Antibody Fv designs against a bacterial DUF1841 family protein

The binder covers a surface of this bacterial DUF1841 family protein that consists of two largely hydrophobic helical patches and a polar loop. The binder is an antibody Fv, with residues numbered sequentially along each of its chains, VH and VL. Its residues carry a chain label here, and unlabeled residues belong to the target. All structures and outcomes come from computation, and none has been measured experimentally.

Target sequence: MHYDPFEVPDPKSWLALDEQERLDLTRDYHRRARIRVPNGAEELHALFHTVVETQIALGDATPAQRTAKRLMDEGLDRHEAIHAIGSVLAEHIHDLMTKPHPSGNRNPAYFAALENLTAESWRQSG

Starting design: VH: EVQLVESGGGLVQPGGSLRLSCAASGFFLVLHFMHWVRQAPGKGLEWVGWIFSLYDKTDYADSVKGRFTISADTSKNTAYLQMNSLRAEDTAVYYCARDDDGLAYWGQGTLVTVSS VL: DIQMTQSPSSLSASVGDRVTITCRASQDIDDDLAWYQQKPGKAPKLLIYSADTLQSGVPSRFSGSGSGTDFTLTISSLQPEDFATYYCQQYYTFRLTFGQGTKVEIK

Co-folded model of the target and the binder:
């Protein structure tokens, strides 16, 4: 199976893979494209990328699909949109472990952050 | 499809040890709080502990702390419950579950019987 | 840890009845409350999360309400498949705690 983040994978084909097969595809793409990430972060980067692609393939179960479309309408390419969503996911996971007041803001907090994400806010955070 | 499958339950003597497994598929276990929950025969649900293996963090109910250890092997997408110094009151069906907002995904459970 | 007290511990009802089960937390837990249904020999099934949000695939006769410390599960018209044990559970912290359960039996 070919994977290219600039093209939308067929949702049924993507979801038919197991999670390790999906991770292998994204890891392999990043290696071939020579994408560099901070030292020691290559695996985690591929992991978040894979999770975001899976959320998109699940359609309306999360805001990820419509967020990716909105970010692309606002000027990001698809790969940038996936990375922007992945950064929100990574921050959410970090917040679950580090916030001093663990309220029950697990999925709703992540979903709200996606709804507020814009191409502008993504570019400014860089 | 998200699935959780527990295994490793059985009969063990008081003071003995047993290791349970929770094999996950359809998601990356490393990115989720994974819980163990038990239910003694005819009794209610009791939280045992959680692992969030991305940060190598765990927490335990007071009733099992010091005797039980939760771990994970991320390459196998599997969590483990190591139970030591088992007591009769540890007899239960043991479930693993994934934390979302509530526990939406549970395994089928595995029975642990601690008896002389 | 946060204690969850469920009431009643059991009840008898007929098909078509309105059933109400209550749950009280020992401290304010915002709306971080889930309800589960469990049938003999099965894992618990999530019905409601965030106190009032129906899990996907759960019939609309189930509803939840409350916030803070006092919460209610209501079954508007009891069906034969609803005879089960029901648990509330807080997830305000990751140290999860459950109510003792409410067994709903056929009258």
């Amino acid at each position: 199976m070919h994977y290219d983040p600039f093209e939308v994978p067929d949702p049924k084909s993507w979801l038919a893979l197991d999670e390790q097969e999906r991770l292998d595809l994204t890891r392999d793409y990043h290696r071939r494209a020579r994408i560099r990430v901070p030292n020691g972060a290559e695996e985690l980067h591929a992991l978040f990328h894979t999770v975001v692609e899976t959320q998109i393939a699940l359609g309306d179960a999360t805001p990820a699909q419509r967020t990716a479309k909105r970010l692309m309408d606002e000027g990001l390419d698809r790969h940038e949109a996936i990375h922007a969503i992945g950064s929100v996911l990574a921050e959410h996971i970090h917040d679950l472990m580090t916030k001093p007041h663990p309220s029950g803001n697990r999925n709703p907090a992540y979903f709200a952050a996606l709804e507020n994400l814009t191409a502008e806010s993504w570019r400014q955070s860089g | 499809e998200v699935q959780l499958v527990e295994s490793g339950g059985g009969l063990v003597q008081p003071g003995g040890s047993l290791r349970l497994s929770c094999a996950a598929s359809g998601f990356f276990l490393v990115l989720h709080f994974m819980h163990w929950v038990r239910q003694a025969p005819g009794k209610g649900l009791e939280w045992v502990g959680w692992i969030f293996s991305l940060y190598d963090k765990t927490d335990y109910a007071d009733s099992v702390k010091g005797r039980f250890t939760i771990s994970a092997d991320t390459s196998k997408n599997t969590a483990y419950l190591q139970m030591n110094s088992l007591r009769a009151e540890d007899t239960a069906v043991y479930y693993c579950a994934r934390d979302d907002d509530g526990l939406a995904y549970w395994g089928q459970g595995t029975l642990v019987t601690v008896s002389s | 840890d946060i204690q969850m007290t469920q009431s009643p511990s059991s009840l008898s009802a007929s098909v078509g009845d309105r059933v109400t089960i209550t749950c009280r937390a020992s401290q304010d837990i915002d709306d971080d409350l889930a309800w589960y249904q469990q049938k003999p020999g099965k894992a618990p099934k999530l019905l409601i999360y965030s106190a009032d949000t129906l899990q996907s695939g759960v019939p609309s006769r189930f509803s939840g309400s409350g916030s803070g410390t006092d919460f209610t599960l209501t079954i508007s018209s009891l069906q034969p498949e609803d005879f089960a044990t029901y648990y509330c559970q807080q997830y305000y912290t990751f140290r999860l705690t459950f109510g003792q359960g409410t067994k709903v039996e056929i009258k």

At the start, CDR-H1 lies against the patch formed by Glu19, Leu23, Leu47, Phe48, Thr50 and Val51. Residues from CDR-H1 and CDR-H2 meet the second patch, made of Ile93, His94, Leu96 and Met97, while CDR-H3 and VL reach the stretch from Gly104 to Asn107. Each design is made from the working design, the best so far, and is compared with it.

Design 1. With VH Y55V, predicted binding is greatly reduced. VH Tyr55, in CDR-H2, hydrogen bonds to His94 and rests against both His94 and Met97, whereas the valine variant cannot be placed reliably on the target. Valine is short and has no polar group, so it probably supplies neither the reach nor the hydrogen bond. The starting design remains the working design.

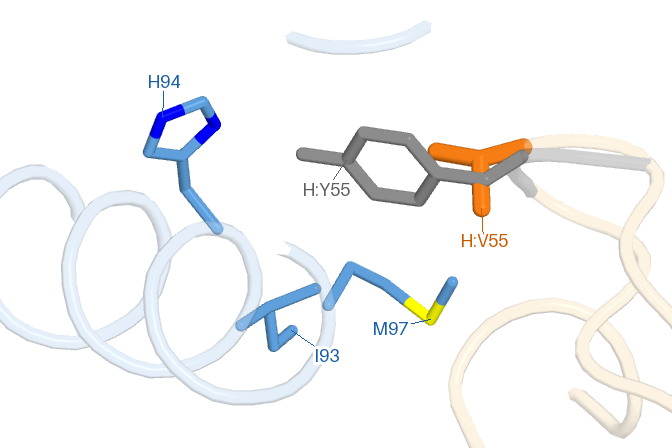
VH Y55V laid onto the earlier pose near Ile93, His94 and Met97, with the old side chain gray, the new one orange and target residues blue. Throughout, dashed lines are the polar contacts of just the one model drawn; some don't hold up in repeat predictions, and the text doesn't count them.

Design 2. VL F94I ranks better. In CDR-L3, VL Phe94 lies against Arg106, which the smaller isoleucine only grazes. Elsewhere, VH Leu54 gains contact with Leu44, and VH Asp101 loses its hydrogen bond to the Asn107 backbone. The local contacts do not explain the gain, though removing the ring may let the Fv settle differently. This becomes the working design.

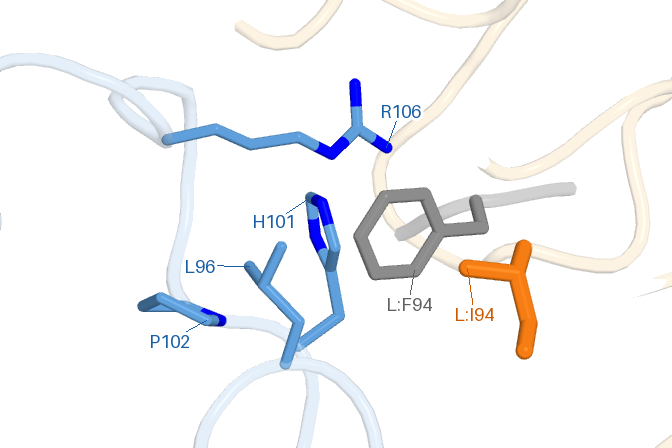
VL F94I with Leu96, His101, Pro102 and Arg106.

Design 3. VH D100Y is computed to be strongly unfavorable. VH Asp100, in CDR-H3, hydrogen bonds to Arg106 through its own backbone, and with tyrosine there is no dependable model of the complex. Tyrosine could in principle make the same backbone bond, so its bulk or the loss of charge may be disturbing the shape of CDR-H3. The aspartate stays.

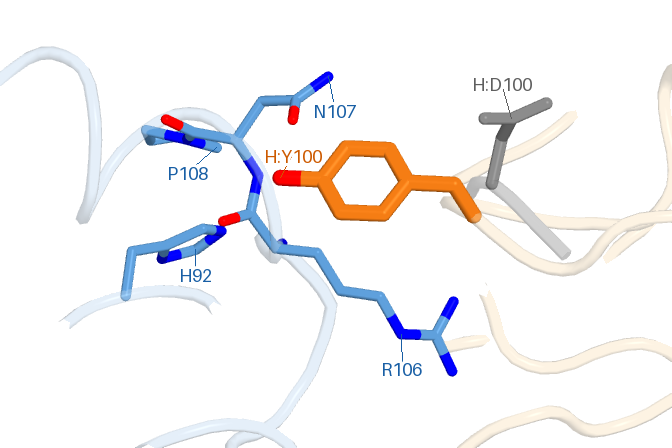
VH D100Y laid onto the earlier pose near His92, Arg106, Asn107 and Pro108.

Design 4. VH Y55D ranks far worse. In the working design, VH Tyr55 hydrogen bonds to His94 and leans on Met97, while aspartate leaves the binding position uncertain. Aspartate can accept hydrogen bonds, but it is short and its charge is a poor match for methionine. Together with the valine result, this suggests that the site needs a long aromatic side chain with a polar tip, and the tyrosine is retained.

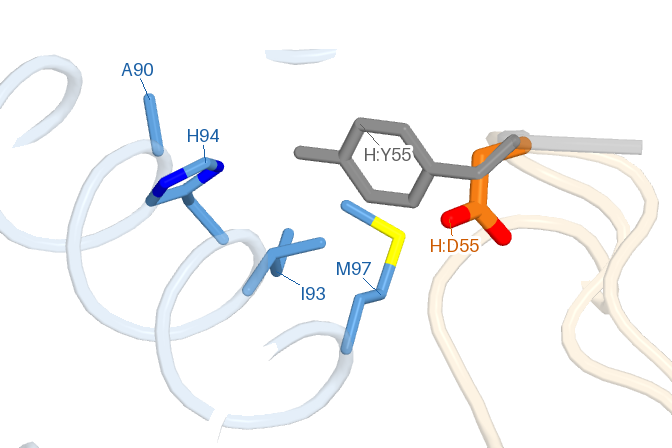
VH Y55D with Ala90, Ile93, His94 and Met97.

Design 5. With VH D99L, predicted binding is improved. VH Asp99, in CDR-H3, forms a salt bridge with Arg106, and leucine gives this up to sit against Gly104. Glycine leaves its backbone open to close approach, and a nonpolar side chain can cover it without the cost of stripping water from a charge. That may outweigh the lost ion pair. The substitution joins VL F94I in the working design.

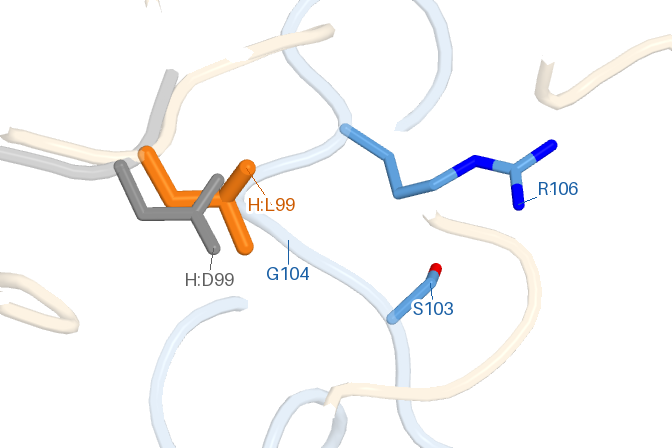
VH D99L with Ser103, Gly104 and Arg106.

Design 6. VL T53S leaves predicted binding essentially unchanged. Neither threonine nor serine at this CDR-L2 position makes a lasting contact with the target, so losing a methyl group plausibly matters little. Elsewhere, VH Phe33 picks up Gly104, while VH Leu54 leaves Leu44 and VL Tyr92 leaves His101, with no clear net effect. The substitution is not carried forward.

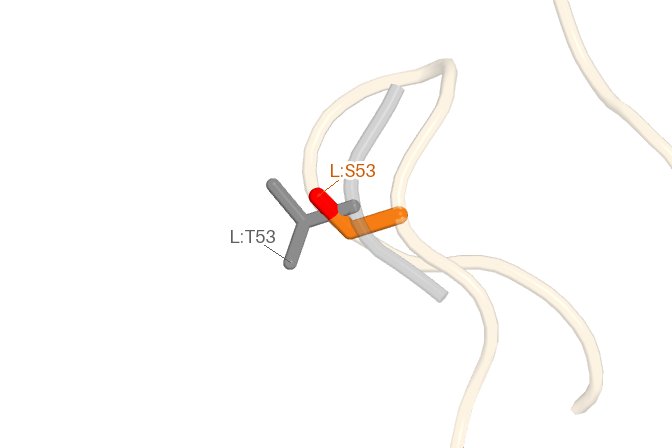
VL T53S, with no target residue close enough to be drawn.

Design 7. VL I94N ranks about the same. VL Ile94 now rests against Ser103, whereas asparagine only brushes Pro102. Nearby, VL Tyr92 gains a hydrogen bond to His101, which may offset the lost contact. A polar and a nonpolar residue of similar size fare alike, suggesting that hydrophobicity is not essential here. The working design keeps isoleucine.

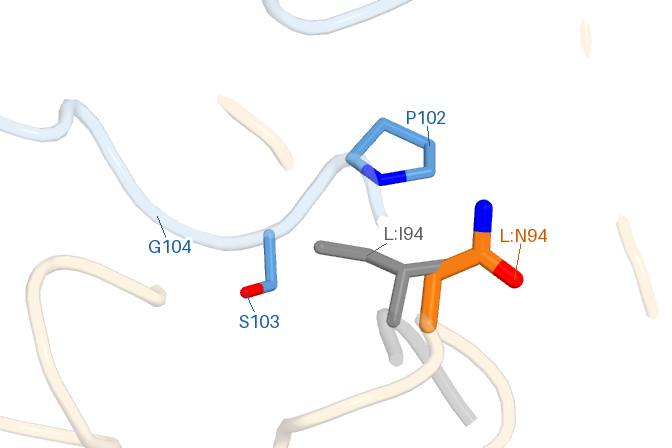
VL I94N with Pro102, Ser103 and Gly104.

Design 8. For VH L99Q, predicted binding is sharply reduced. VH Leu99 fits against Gly104, but glutamine makes only glancing contact with Ser103 and Gly104. Leucine has now outranked both a charged and a neutral polar residue, which points to a preference for nonpolar packing against this part of the target loop. It stays in place.

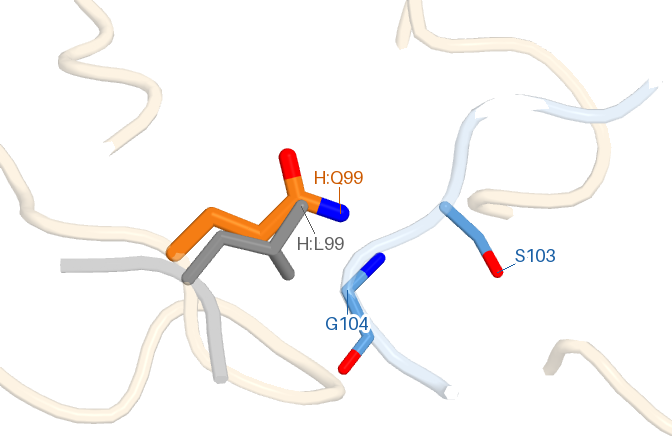
VH L99Q with Ser103 and Gly104.

Design 9. VH D101R is computed to be highly unfavorable. In the working design, VH Asp101 of CDR-H3 shares a backbone-to-backbone hydrogen bond with Asn105. The arginine variant finds no well-defined position on the target. It brings a much longer side chain and a positive charge close to Arg106, and either could upset the pairing of the backbones. The substitution is dropped.

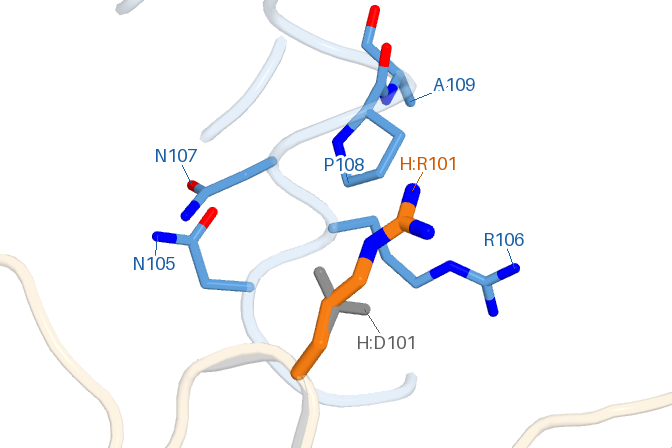
VH D101R laid onto the earlier pose near Asn105, Arg106, Asn107 and Pro108.

Design 10. VH G26A ranks much worse. The backbone of VH Gly26, in CDR-H1, hydrogen bonds to Glu19, and alanine keeps that bond, so the contacts do not account for the result. Glycine can adopt backbone angles that are strained for other residues, and CDR-H1 may depend on this freedom. The working design keeps glycine.

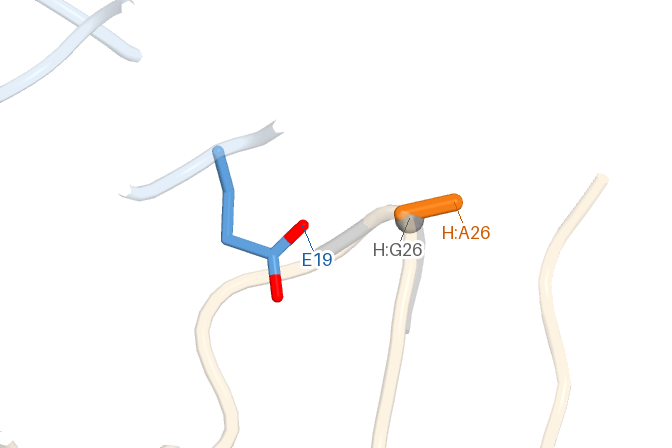
VH G26A with Glu19.

Design 11. VH F28Y greatly reduces predicted binding. VH Phe28, in CDR-H1, nestles among Glu19, Leu23, Leu47, Thr50 and Val51, and with tyrosine the complex is no longer modelled with confidence. The only addition is a hydroxyl group. The likely reading is that this mostly nonpolar site has no room or no suitable partner for it, and phenylalanine is kept.

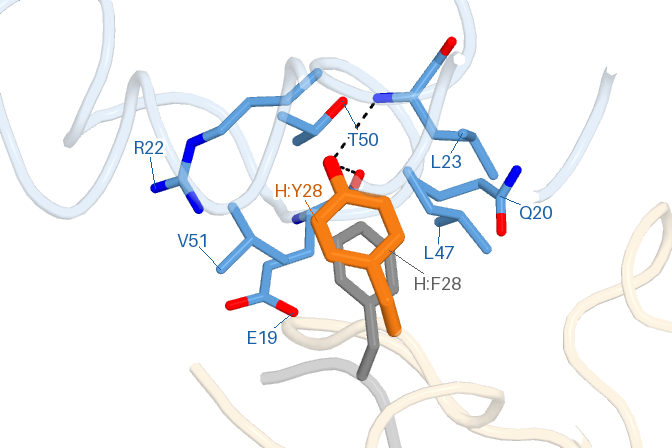
VH F28Y with Glu19, Leu23, Leu47, Thr50 and Val51.

Design 12. VH D101Q ranks far worse. As with arginine, the backbone pairing of VH Asp101 with Asn105 gives way to an uncertain placement of the Fv. Glutamine is neutral, so repulsion from Arg106 cannot explain both results. Both replacements are longer and lack the negative charge, suggesting that a short acidic side chain helps hold CDR-H3 in position. Aspartate remains.

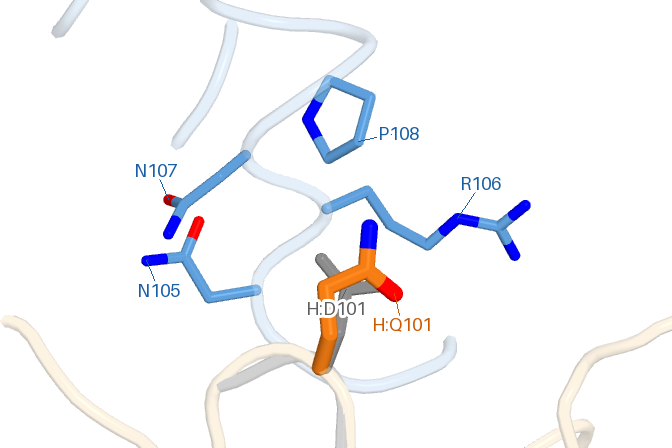
VH D101Q laid onto the earlier pose near Asn105, Arg106, Asn107 and Pro108.

Design 13. VH F33L is computed to be very unfavorable. VH Phe33, in CDR-H1, lies against Leu96 and Met97, while the leucine variant yields no trustworthy arrangement of the complex. Leucine is also hydrophobic, but it is smaller and branched, and probably cannot cover these side chains as a flat ring does. The working design stands.

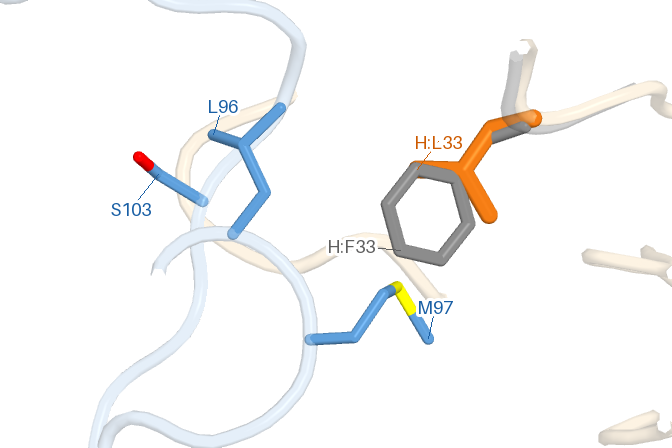
VH F33L with Leu96, Met97 and Ser103.

Design 14. With VH F28L, predicted binding is heavily reduced. VH Phe28 spans the site from Glu19 and Leu23 to Leu47, Thr50 and Val51, but with leucine no convincing bound structure emerges. Since the smaller leucine and the slightly larger tyrosine both fare badly, the site seems to select for the size and shape of phenylalanine, which stays.

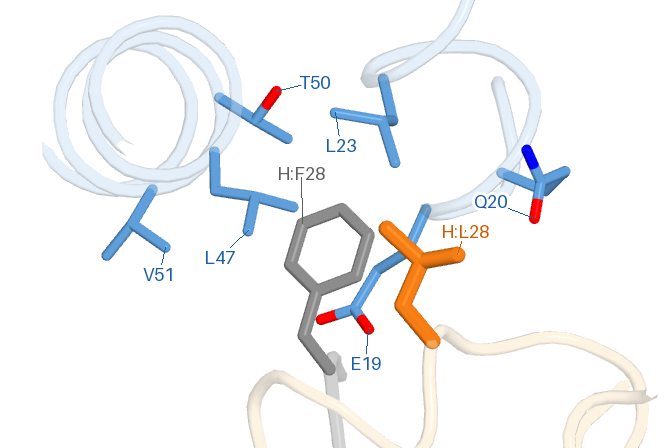
VH F28L with Glu19, Leu23, Leu47, Thr50 and Val51.

Design 15. VH F33Q ranks worse. The contacts of VH Phe33 with Leu96 and Met97 are lost, and glutamine only skims Ser103 and Gly104. VH Tyr55 gains packing against His94 and a hydrogen bond to its backbone, and VL Tyr91 gains contact with Ser103, but these evidently do not compensate. The drop is smaller than with leucine, so the ring itself seems to matter more than hydrophobicity alone. The substitution is not kept.

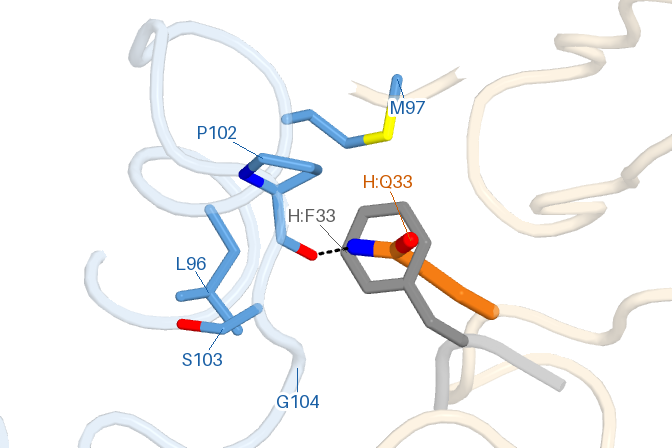
VH F33Q with Leu96, Met97, Pro102, Ser103 and Gly104.

Design 16. VL I94R improves predicted binding. Where VL Ile94 rests against Ser103, arginine lies along Met97 and Pro102 and hydrogen bonds to the Met97 backbone. Its long, flexible chain and hydrogen-donating tip probably allow it to reach the end of the helix, which phenylalanine, isoleucine and asparagine do not engage. Elsewhere, VH Leu31 gains contact with Leu47, VL Tyr91 meets Ser103, and VL Tyr92 hydrogen bonds to His101. This becomes the working design.

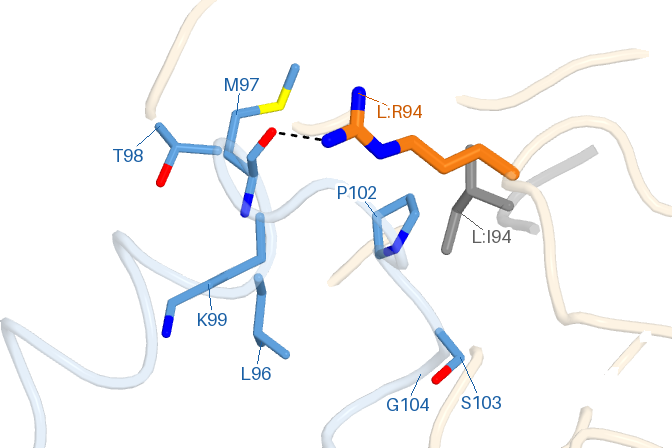
VL I94R with Leu96, Met97, Pro102, Ser103 and Gly104.

Design 16 is the best overall. It differs from the start by VH D99L and VL F94R, the latter reached by way of isoleucine. It ranks far better than the starting design, and its interface is predicted with moderate confidence.

Final design: VH: EVQLVESGGGLVQPGGSLRLSCAASGFFLVLHFMHWVRQAPGKGLEWVGWIFSLYDKTDYADSVKGRFTISADTSKNTAYLQMNSLRAEDTAVYYCARLDDGLAYWGQGTLVTVSS VL: DIQMTQSPSSLSASVGDRVTITCRASQDIDDDLAWYQQKPGKAPKLLIYSADTLQSGVPSRFSGSGSGTDFTLTISSLQPEDFATYYCQQYYTRRLTFGQGTKVEIK

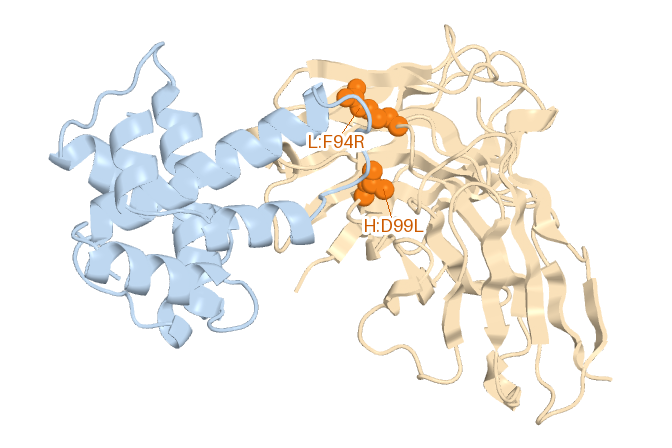
The whole final complex, with the target pale blue, the binder pale orange and the side chains that differ from the start as orange spheres.

On the helical patches, the predictions favor closely fitted aromatic side chains: phenylalanine at VH 28 against Leu23, Leu47 and Val51, phenylalanine at VH 33 against Leu96 and Met97, and tyrosine at VH 55 to hydrogen bond with His94. Glycine is preferred at VH 26, beside Glu19. VH Trp50, VH Phe52 and VH Lys57 also surround Met97 in the final model, although their importance is untested.

Along the target loop, the predictions favor nonpolar leucine at VH 99 against Gly104, aspartates at VH 100 and VH 101, and a long hydrogen bond donor, arginine, at VL 94 to reach the Met97 backbone. In the final model, VH Asp100 pairs its backbone with that of Asn105, and VL Asp32 provides a salt bridge to Arg106.

The changes that the predictions disfavor are non-aromatic replacements for the rings at VH 28, VH 33 and VH 55, an added hydroxyl at VH 28, even a methyl group at VH 26, polar residues at VH 99, and larger, non-acidic side chains at VH 100 and VH 101.